Engineer: The target is a glutathione S-transferase family protein from Labrys, and the binder is a nanobody.
Target sequence: MVYTLWGEPDSGSFMVEAALAEAGQDVHLIDIDLTKDEQHNAQYLAINPLGKIPALRFNDGTTIVQSAAILLALSEEHPEARLMPAHDAPDRRHALRWLIHVAAEIYPLIELYDYPLRFAPPETHETAMRSRVRQRIRERWQLVEQAASAEGSFLLSGFSAIDLAIAAISNWAIGNEWRAKECPKLTRITETVAQRPVIAPIWRRHFGEQEN
Starting nanobody, the first reference: DVQLVESGGGLVQAGGSLRLSCAASGFTFGYYRMYWGRQAPGKGREWVSGIDHNGRTTAYASSVKGRFTISRDNAKNTLYLQMNNLKPEDTALYYCVKGGPLSGRGGDEEDDYDYWGQGTQVTVSS

Modelled complex:
């Protein structure tokens, strides 16, 4: 049995694909072409009524959506991959709080930034709206930066799924120059994730070659 | 280099129709929001209509809603504006406008700035 992942390069599906690779799991990839609006085909809407990727079918045939939920479920199914601290680890609550901060406080603002027409008519100055949304995204990433360890992982205990979420989502909207200057820990986490042996080929397929 | 080339403008009687086209190049068209803007004589630029990267979400200024239809063909890198029931107040230079990208593309602050084409003139006679 093998996992099935609905996704696309340069999307939230990176997090799930990388987590499976860290868990040593094979995956069948089904590409959803966002430029052809395939996420709104009847077949995919039966899987995720919001028309968003990623979605993951587990070996037992259950399918779930929401990247943070998928990462948590994988961490429970593959505890040896150490995607999250163990249930009784002293940093477990801290890890849950910050994974959910990224998924619930930051990731939804990416939609406002990317799809302003869903939220405002064209008479609204798109540049001004997007600039304000970018500023809010940056402020919320600065909280993550302050909480992160300086060691190349968010948690002092080492690599986790939070690092995958940081690497993917901090790559969007806030600008690489700003992130490098104002969020050096997140930049280092992103570089460390991109260079992990099992992730490096996945990173290249999603985001291209690392600049450093 | 980003290029936006508008066409399809001209002189038309009130009540008539025109279809504007915009040929885009120099960027991955299907990753960007696109807009039509216009500038009437003696007035500032105004937004007319917008469309998401995949064409699913469209929006219109109240002055053109119900009369104008924006569309795109990502396979041909082309943006369209179908203008029906034209009025003299629709007389303007019409611009194709490149908006911002999906978050995973671009990513620099300069991607927040709109790029406007050279425009195509629409003149509606009474």
């Amino acid at each position: 049995m093998v996992y099935t992942l609905w996704g696309e390069p340069d999307s939230g599906s990176f997090m799930v694909e990388a987590a499976l690779a860290e868990a040593g799991q094979d995956v069948h990839l089904i590409d959803i072409d966002l430029t052809k609006d395939e996420q709104h085909n009847a077949q995919y809407l039966a899987i995720n009524p919001l028309g968003k990727i990623p979605a993951l079918r587990f070996n037992d045939g259950t399918t779930i959506v929401q990247s943070a939920a998928i990462l948590l479920a994988l961490s429970e199914e593959h505890p040896e991959a150490r995607l999250m601290p163990a249930h009784d680890a002293p940093d477990r609550r801290h890890a849950l709080r910050w994974l959910i901060h990224v998924a619930a406080e930051i990731y939804p603002l990416i939609e406002l930034y990317d799809y302003p027409l869903r939220f405002a008519p064209p008479e609204t100055h798109e540049t001004a709206m997007r600039s304000r949304v970018r500023q809010r995204i940056r402020e919320r990433w600065q909280l993550v930066e302050q909480a992160a360890s300086a060691e190349g992982s968010f948690l002092l205990s080492g690599f986790s799924a939070i690092d995958l979420a940081i690497a993917a989502i901090s790559n969007w909207a806030i600008g690489n120059e700003w992130r490098a200057k104002e969020c050096p820990k997140l930049t280092r986490i992103t570089e460390t994730v991109a260079q992990r042996p099992v992730i490096a080929p996945i990173w290249r397929r999603h985001f291209g070659e690392q600049e450093n | 280099d980003v290029q936006l080339v508008e066409s399809g403008g001209g002189l038309v009687q009130a009540g008539g129709s025109l279809r504007l086209s915009c040929a885009a190049s120099g960027f991955t068209f299907g990753y960007y929001r696109m807009y039509w803007g216009r500038q009437a004589p003696g007035k500032g630029r105004e937004w007319v209509s917008g469309i998401d990267h995949n064409g699913r979400t469209t929006a219109y200024a109240s002055s053109v809603k119900g009369r104008f239809t924006i569309s795109r063909d990502n396979a041909k890198n082309t943006l369209y504006l179908q203008m029906n029931n034209l009025k003299p107040e629709d007389t303007a230079l019409y611009y194709c406008v490149k908006g911002g990208p999906l978050s995973g593309r671009g990513g620099d602050e300069e991607d927040d700035y709109d790029y406007w084409g050279q425009g195509t003139q629409v003149t509606v006679s009474s």
Everything said here about structure, binding or ranking comes from computational prediction, not from measurement.

Engineer: Counting residues in order along each chain, take L102D + Y113G first. Both positions are in the binder's CDR3. What happens?

Analyst: The mutant ranks far worse than the reference, which stays as it is. In the reference, the binder's L102 rests against the target's Y115, while its Y113 makes only slight contact with the target's T127. With both substitutions the model no longer finds a placement it trusts, so there are no new contacts to read. Aspartate at 102 probably suffers from the negative charge of the target's D114, next to Y115. The two substitutions came together, so neither can be blamed alone.

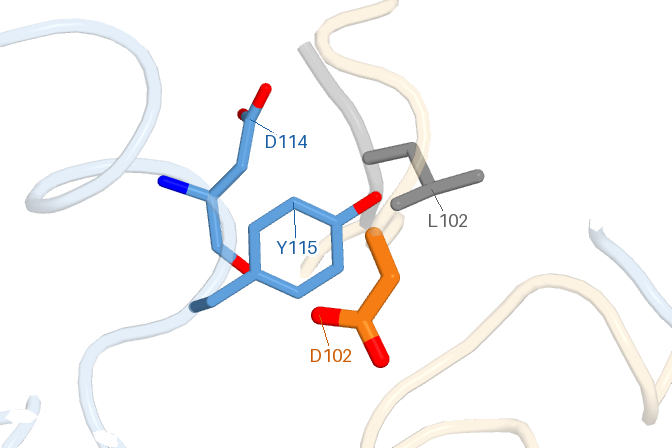
L102D in close-up, with the old side chain gray, the new one orange, and the target's D114 and Y115 blue. Dashes in these pictures mark polar contacts in a single prediction; the discussion ignores those that don't recur across predictions.

Engineer: R33 is in CDR1. What does R33L do on its own?

Analyst: The modelled interface improves, and R33L is carried forward in the new reference. The arginine has plenty to hold: a hydrogen bond to the backbone of the target's D114, a salt bridge with E126, and packing against P116, L117 and R130. It also sits close to R130, which has the same charge. Leucine keeps only the packing on P116 and L117. Elsewhere, the binder's P101 gains a backbone hydrogen bond to the target's R130, though the binder's D112 loses its salt bridge with that residue. A likely reason for the gain is that an apolar side chain suits P116 and L117 and removes the like charge near R130.

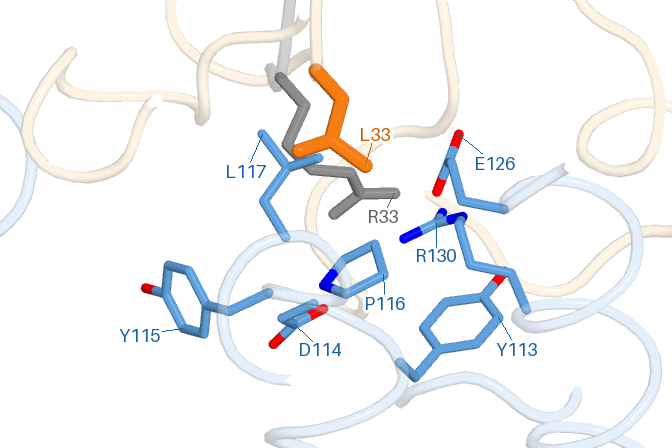
R33L in close-up, with the target's Y113, D114, Y115, P116, L117, E126 and R130.

Engineer: Now D52I + L102Y, one substitution in CDR2 and one in CDR3. How does the pair fare?

Analyst: It is predicted to destabilize the complex severely, so the reference is unchanged. Before the change, D52 lightly touches the target's Y115, L117 and R118, and L102 packs against D114 and Y115. Afterwards the binder has no reliable modelled position. Isoleucine gives up a negative charge near the positively charged R118, which may contribute, but the pair cannot be separated.

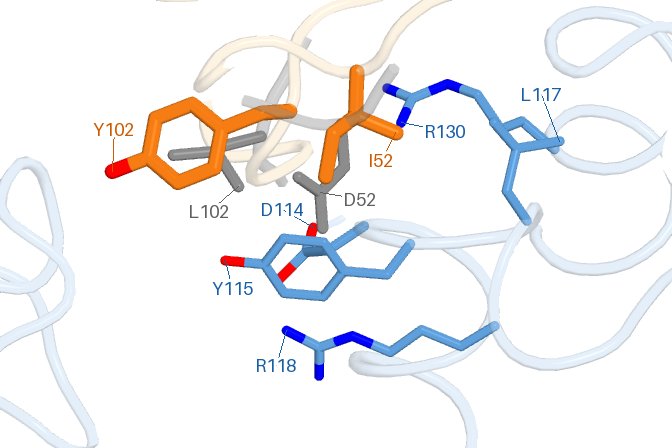
D52I and L102Y in close-up, with the target's D114, Y115, L117, R118 and R130.

Engineer: G50 is in CDR2 and has no side chain to offer. What does G50R do?

Analyst: It scores below the reference and is not kept. That is surprising from the contacts alone. The glycine only grazes the target's L117, whereas R50 packs on L117 and E126, forms a salt bridge with E126, and hydrogen-bonds to the backbone of P122 and T124. The one listed loss is the packing of the binder's T57 on the target's R118. These contacts do not explain the result; the cost of fitting so large a side chain is one possibility.

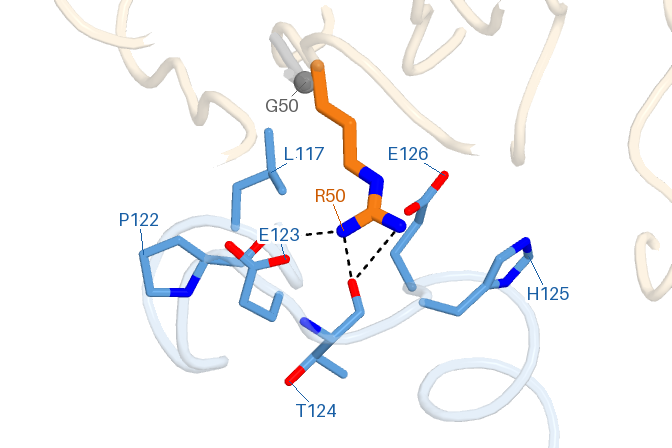
G50R in close-up, with the target's L117, P122, E123, T124, H125 and E126.

Engineer: What about P101W + L102R, neighbours in CDR3?

Analyst: This mutant ranks far worse, and the reference stands. P101 had contributed a backbone hydrogen bond to the target's R130, and L102 had packed on D114 and Y115. The model gives no dependable pose with the new pair, so it is unclear what either side chain would touch. Tryptophan is much larger than proline and may not fit here, but the arginine could be equally responsible.

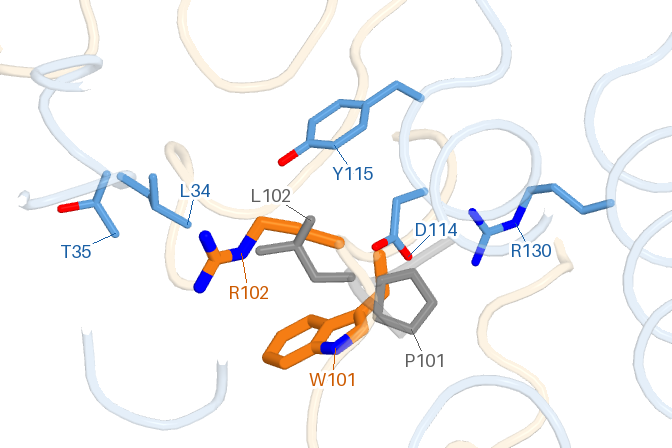
P101W and L102R in close-up, with the target's L34, T35, D114, Y115 and R130.

Engineer: Next is N54D + S103Q, again split between CDR2 and CDR3. What is the prediction?

Analyst: The modelled interface deteriorates badly, and neither substitution is kept. N54 hydrogen-bonds to the target's D37 and packs on it; D54 still packs there, but now with like charges close together. S103 has a dense set of contacts: packing on the target's Y113, W172 and A173, hydrogen bonds to D114 from both side chain and backbone, and a backbone-to-backbone hydrogen bond with A173. Q103 keeps only the backbone hydrogen bond to D114. The binder's D52 gains a salt bridge with the target's R118, which does not make up the difference. Charge repulsion at 54 and the lost contacts at 103 both fit the result, and their shares are unknown.

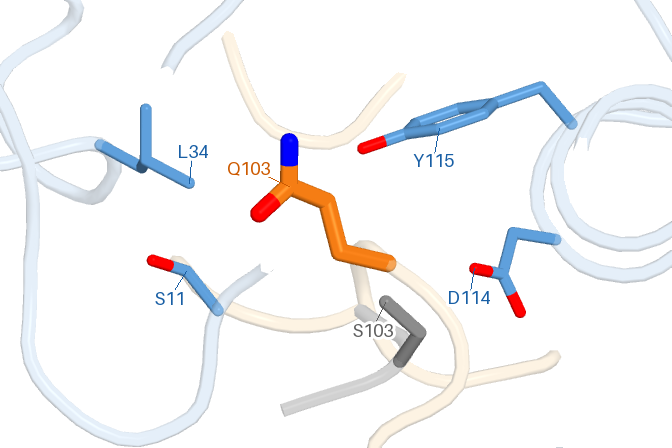
S103Q in close-up, the old binder laid onto the new pose, with the target's S11, L34, D114 and Y115.

Engineer: And S103N + R105N, both in CDR3?

Analyst: Worse than the reference, though not by the largest margin, so it is dropped. N103 retains the backbone hydrogen bond to the target's D114 and adds one from its side chain to the backbone of D10, but it gives up the packing on Y113, W172 and A173. At 105, arginine's slight contact with the target's Q210 and N212 becomes an equally slight one with N171. The larger change is at 103, where asparagine's extra size may disturb a close fit, though the pairing leaves that unproven.

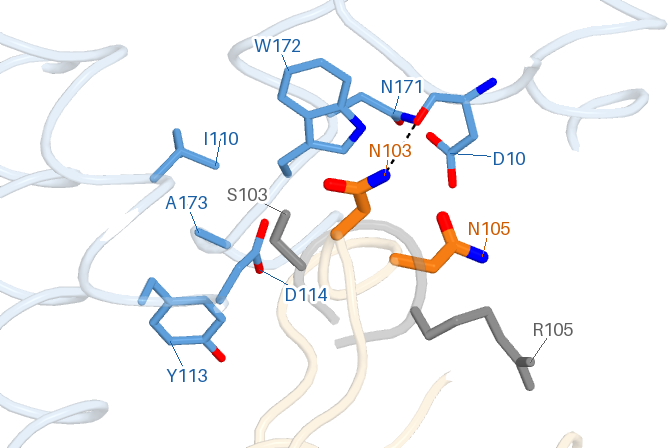
S103N and R105N in close-up, with the target's D10, I110, Y113, D114, N171, W172 and A173.

Engineer: Consider H53Y + L102K, in CDR2 and CDR3. Where does that land?

Analyst: It ranks better, and both substitutions pass into the new reference. H53 had packed on the target's Y115. Y53 packs on both D114 and Y115 and hydrogen-bonds to the backbone of D114. K102 trades leucine's packing on those two residues for a hydrogen bond to Y115. The binder's N54 also gains a hydrogen bond to the backbone of the target's L34. Tyrosine offers both an aromatic ring and a polar hydroxyl, which plausibly suits this spot, but the improvement belongs to the pair.

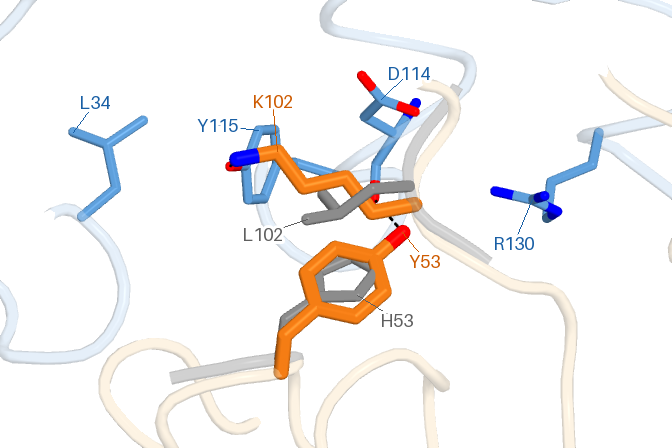
H53Y and L102K in close-up, with the target's L34, D114, Y115 and R130.

Engineer: From that reference, what does Y35S + S103F do? Y35 is in CDR1.

Analyst: It is predicted to destabilize the complex strongly, so the reference does not move. Y35 lightly touches the target's P116 and L117; S35 lightly touches E126 instead. F103 packs on the target's D114 and W172 and keeps the backbone hydrogen bond to D114, but loses the side-chain one, along with the packing on Y113 and A173. The binder's N54 also loses its hydrogen bond to the backbone of L34. Phenylalanine cannot replace serine's polar contact, a probable part of the problem, while the share due to Y35S is unknown.

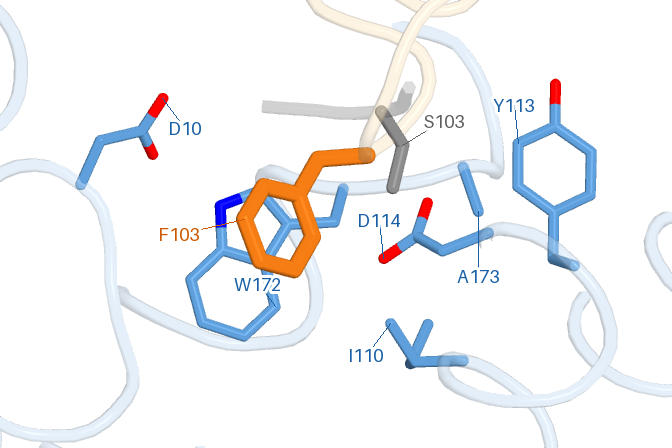
S103F in close-up, with the target's D10, I110, Y113, D114, W172 and A173.

Engineer: Then Y35V + P101G?

Analyst: The mutant scores far below the reference and is rejected. V35 only brushes the target's E126, and G101 loses the backbone hydrogen bond that P101 makes to R130. There are gains, including a salt bridge between the binder's E109 and the target's R134, but the binder's W47 stops packing on H125. Both substitutions shrink the side chain, which may leave the interface less well filled; the data do not say which matters more.

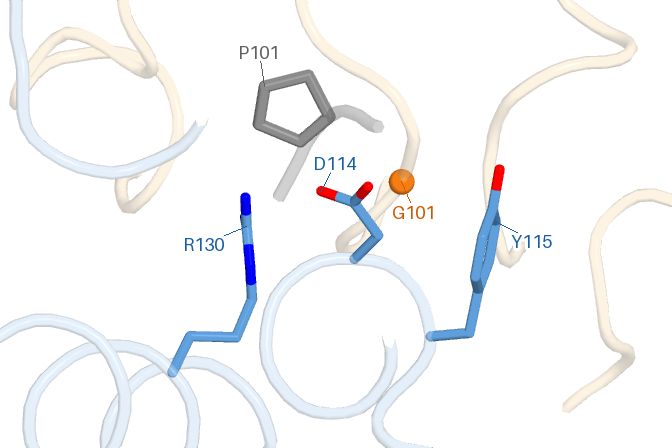
P101G in close-up, with the target's D114, Y115 and R130.

Engineer: N54 comes up again, this time alone. What does N54R do, with D37 nearby on the target?

Analyst: The modelled interface deteriorates, so N54 remains. R54 preserves the hydrogen bond to the backbone of the target's L34 and the packing on T35, but both the hydrogen bond to D37 and the packing on it disappear. The loss of D37 is the likeliest reason. Opposite charge might seem to favour arginine, yet the model shows no contact between the two.

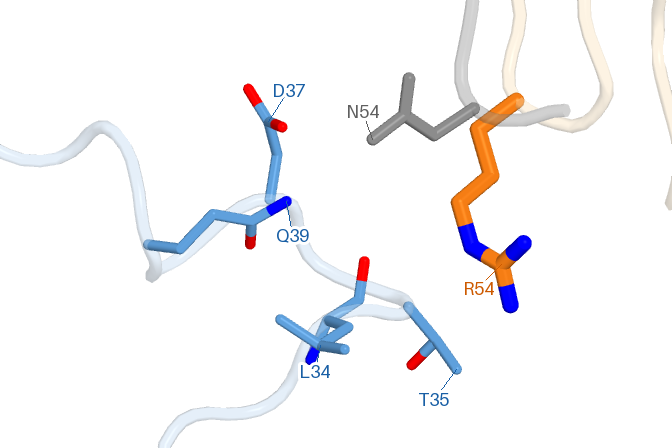
N54R in close-up, with the target's L34, T35, D37 and Q39.

Engineer: And Y35K by itself?

Analyst: There is essentially no change in rank, so Y35K is not carried forward. K35 packs on the target's E126, forms a salt bridge with it and hydrogen-bonds to T127, more than Y35's light touch on P116 and L117. Against that, the binder's Y53 loses its packing on D114 and its hydrogen bond to the D114 backbone, and W47 loses H125. The new charge pairing and the losses elsewhere appear to cancel.

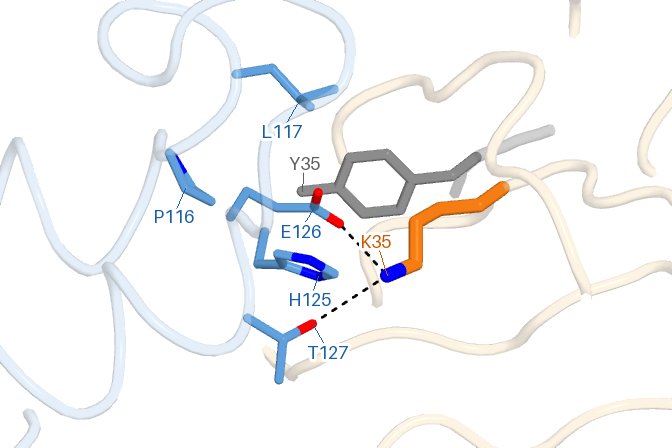
Y35K in close-up, with the target's P116, L117, H125, E126 and T127.

Engineer: How about S103M + E109Q, both in CDR3?

Analyst: This one ranks worse, and the reference is kept. M103 packs on the target's D114 and W172 and keeps the backbone hydrogen bond to D114, but loses serine's side-chain hydrogen bond and its packing on Y113 and A173. E109 had a salt bridge with the target's R138; the neutral Q109 has no lasting contact. The binder's D108 picks up new hydrogen bonds to the backbone of N176 and E177, while D112 loses its salt bridge with R134. Lost polar and charged contacts fit the decline, without showing which substitution drives it.

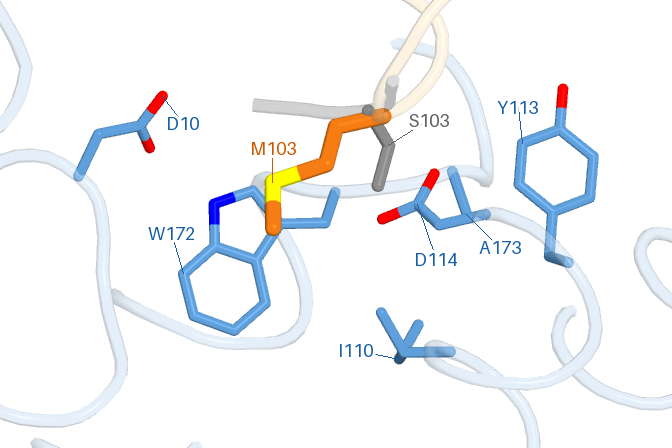
S103M in close-up, with the target's D10, I110, Y113, D114, W172 and A173.

Engineer: What about G50A + A59Y, both in CDR2?

Analyst: It falls far below the reference and goes no further. G50 makes slight contact with the target's L117 and P122, and A59 packs on P122. With both changed, the model cannot place the binder with confidence. The added bulk, most of it from tyrosine, may not fit against this surface, but the effects of the two cannot be told apart.

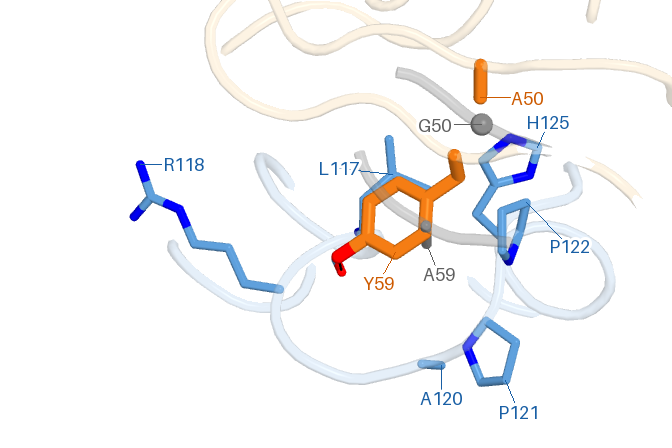
G50A and A59Y in close-up, with the target's L117, R118, A120, P121, P122 and H125.

Engineer: Y31R + G107N, in CDR1 and CDR3?

Analyst: It is predicted to stabilize the complex relative to the reference, and both substitutions are carried forward. The contacts at these positions do not explain why. Neither Y31 nor R31 holds a steady contact with the target, and N107 makes only slight contact with G175 and N176, fewer residues than G107 touched. Elsewhere, the binder's D112 gains a salt bridge with the target's R130 and loses its packing on S131. That opposite-charge pairing may help, but how either substitution would bring it about is unclear.

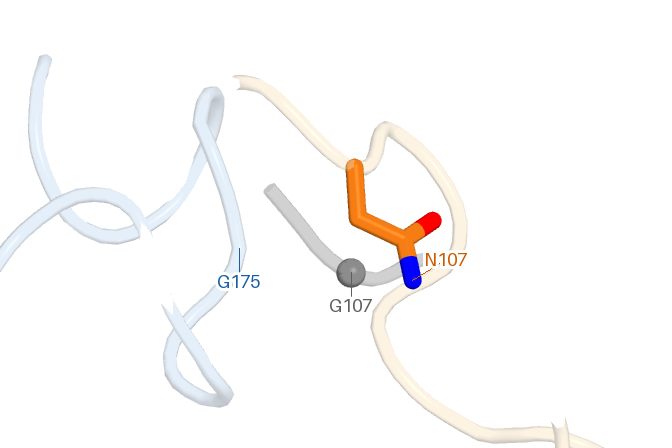
G107N in close-up, with the target's G175.

Engineer: With those in place, what does P101D do?

Analyst: It ranks worse, so P101 stays. D101 makes the same backbone hydrogen bond to the target's R130, and the binder's N54 gains packing on D37. What goes missing is the salt bridge between the binder's D112 and R130. A second negative charge nearby may disturb that pairing, since aspartate's own side chain shows no contact in return.

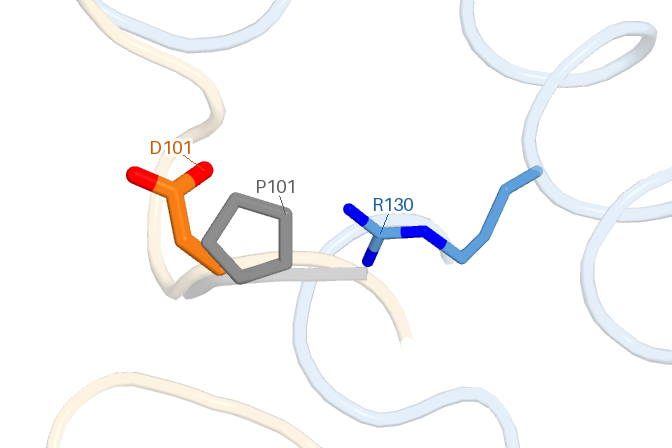
P101D in close-up, with the target's R130.

Engineer: And R56K + G100L, in CDR2 and CDR3?

Analyst: The mutant scores below the reference, which is retained. R56 packs on the target's D37 and H40, with a salt bridge to D37 and a hydrogen bond to H40; K56 keeps only the packing on D37. L100 adds packing on R130, but the binder's D112 loses its salt bridge there. Lysine keeps the positive charge but not arginine's reach across both residues, a plausible reason for the drop, though G100L may share in it.

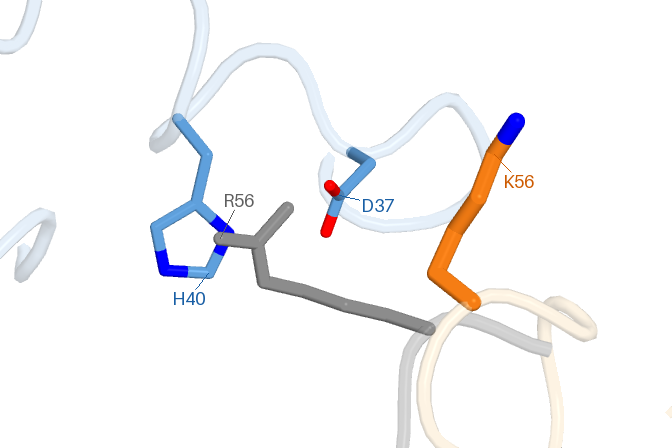
R56K in close-up, with the target's D37 and H40.

Engineer: Which sequence is the overall best, then?

Analyst: The current reference, which carries R33L, H53Y, L102K, Y31R and G107N. It ranks far better than the starting design, with a confidently modelled interface. Whether it binds in reality is unknown.
Best design: DVQLVESGGGLVQAGGSLRLSCAASGFTFGRYLMYWGRQAPGKGREWVSGIDYNGRTTAYASSVKGRFTISRDNAKNTLYLQMNNLKPEDTALYYCVKGGPKSGRGNDEEDDYDYWGQGTQVTVSS

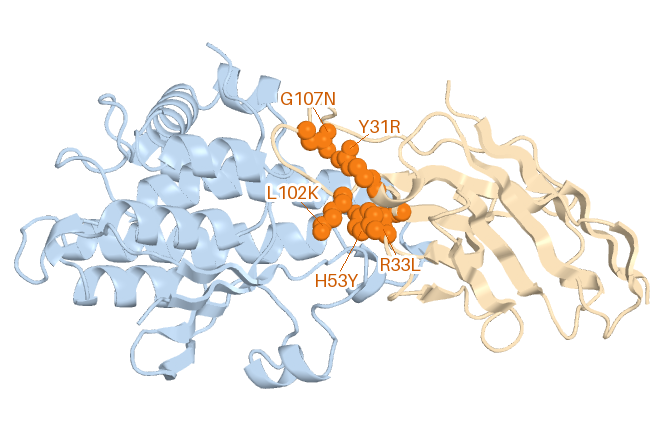
The whole final complex, with the target pale blue, the binder pale orange, and the side chains that differ from the start shown as orange spheres.

Engineer: What does this target want from a binder?

Analyst: The predictions favor an apolar side chain at binder position 33, against the target's P116 and L117; R33L is the clearest lesson because it was tested alone. Beside it, position 35 accepts tyrosine or lysine about equally, while serine and valine appear only in losing pairs.

In CDR2, they favor keeping N54, which reaches the target's D37: arginine loses alone, and aspartate loses in a pair. R56 is worth keeping for D37 and H40, and tyrosine at 53 looks good against D114 and Y115, though both lessons come from paired substitutions. Position 50 is best left as glycine, since arginine there ranks worse despite its many contacts. Bulk at 59 is a risk, but a less certain one.

In CDR3, serine at 103 is the most consistent preference. It is small and polar, and it meets Y113, D114, W172 and A173; glutamine, asparagine, phenylalanine and methionine all lose there, always with a partner. Proline at 101 also outlasts every replacement, with aspartate tested alone. Lysine at 102 succeeds alongside H53Y, while aspartate, tyrosine and arginine fail in other pairs, so positive charge by itself is no guarantee. D112 is worth preserving for its salt bridge with R130, although R33L improves the ranking even while losing it.

The main things to avoid are negative charge facing the target's D37 or D114, large side chains in tight spots, and judging a substitution by how many contacts it adds. The benefit of Y31R + G107N remains unexplained, so it is a result to note rather than a rule to reuse.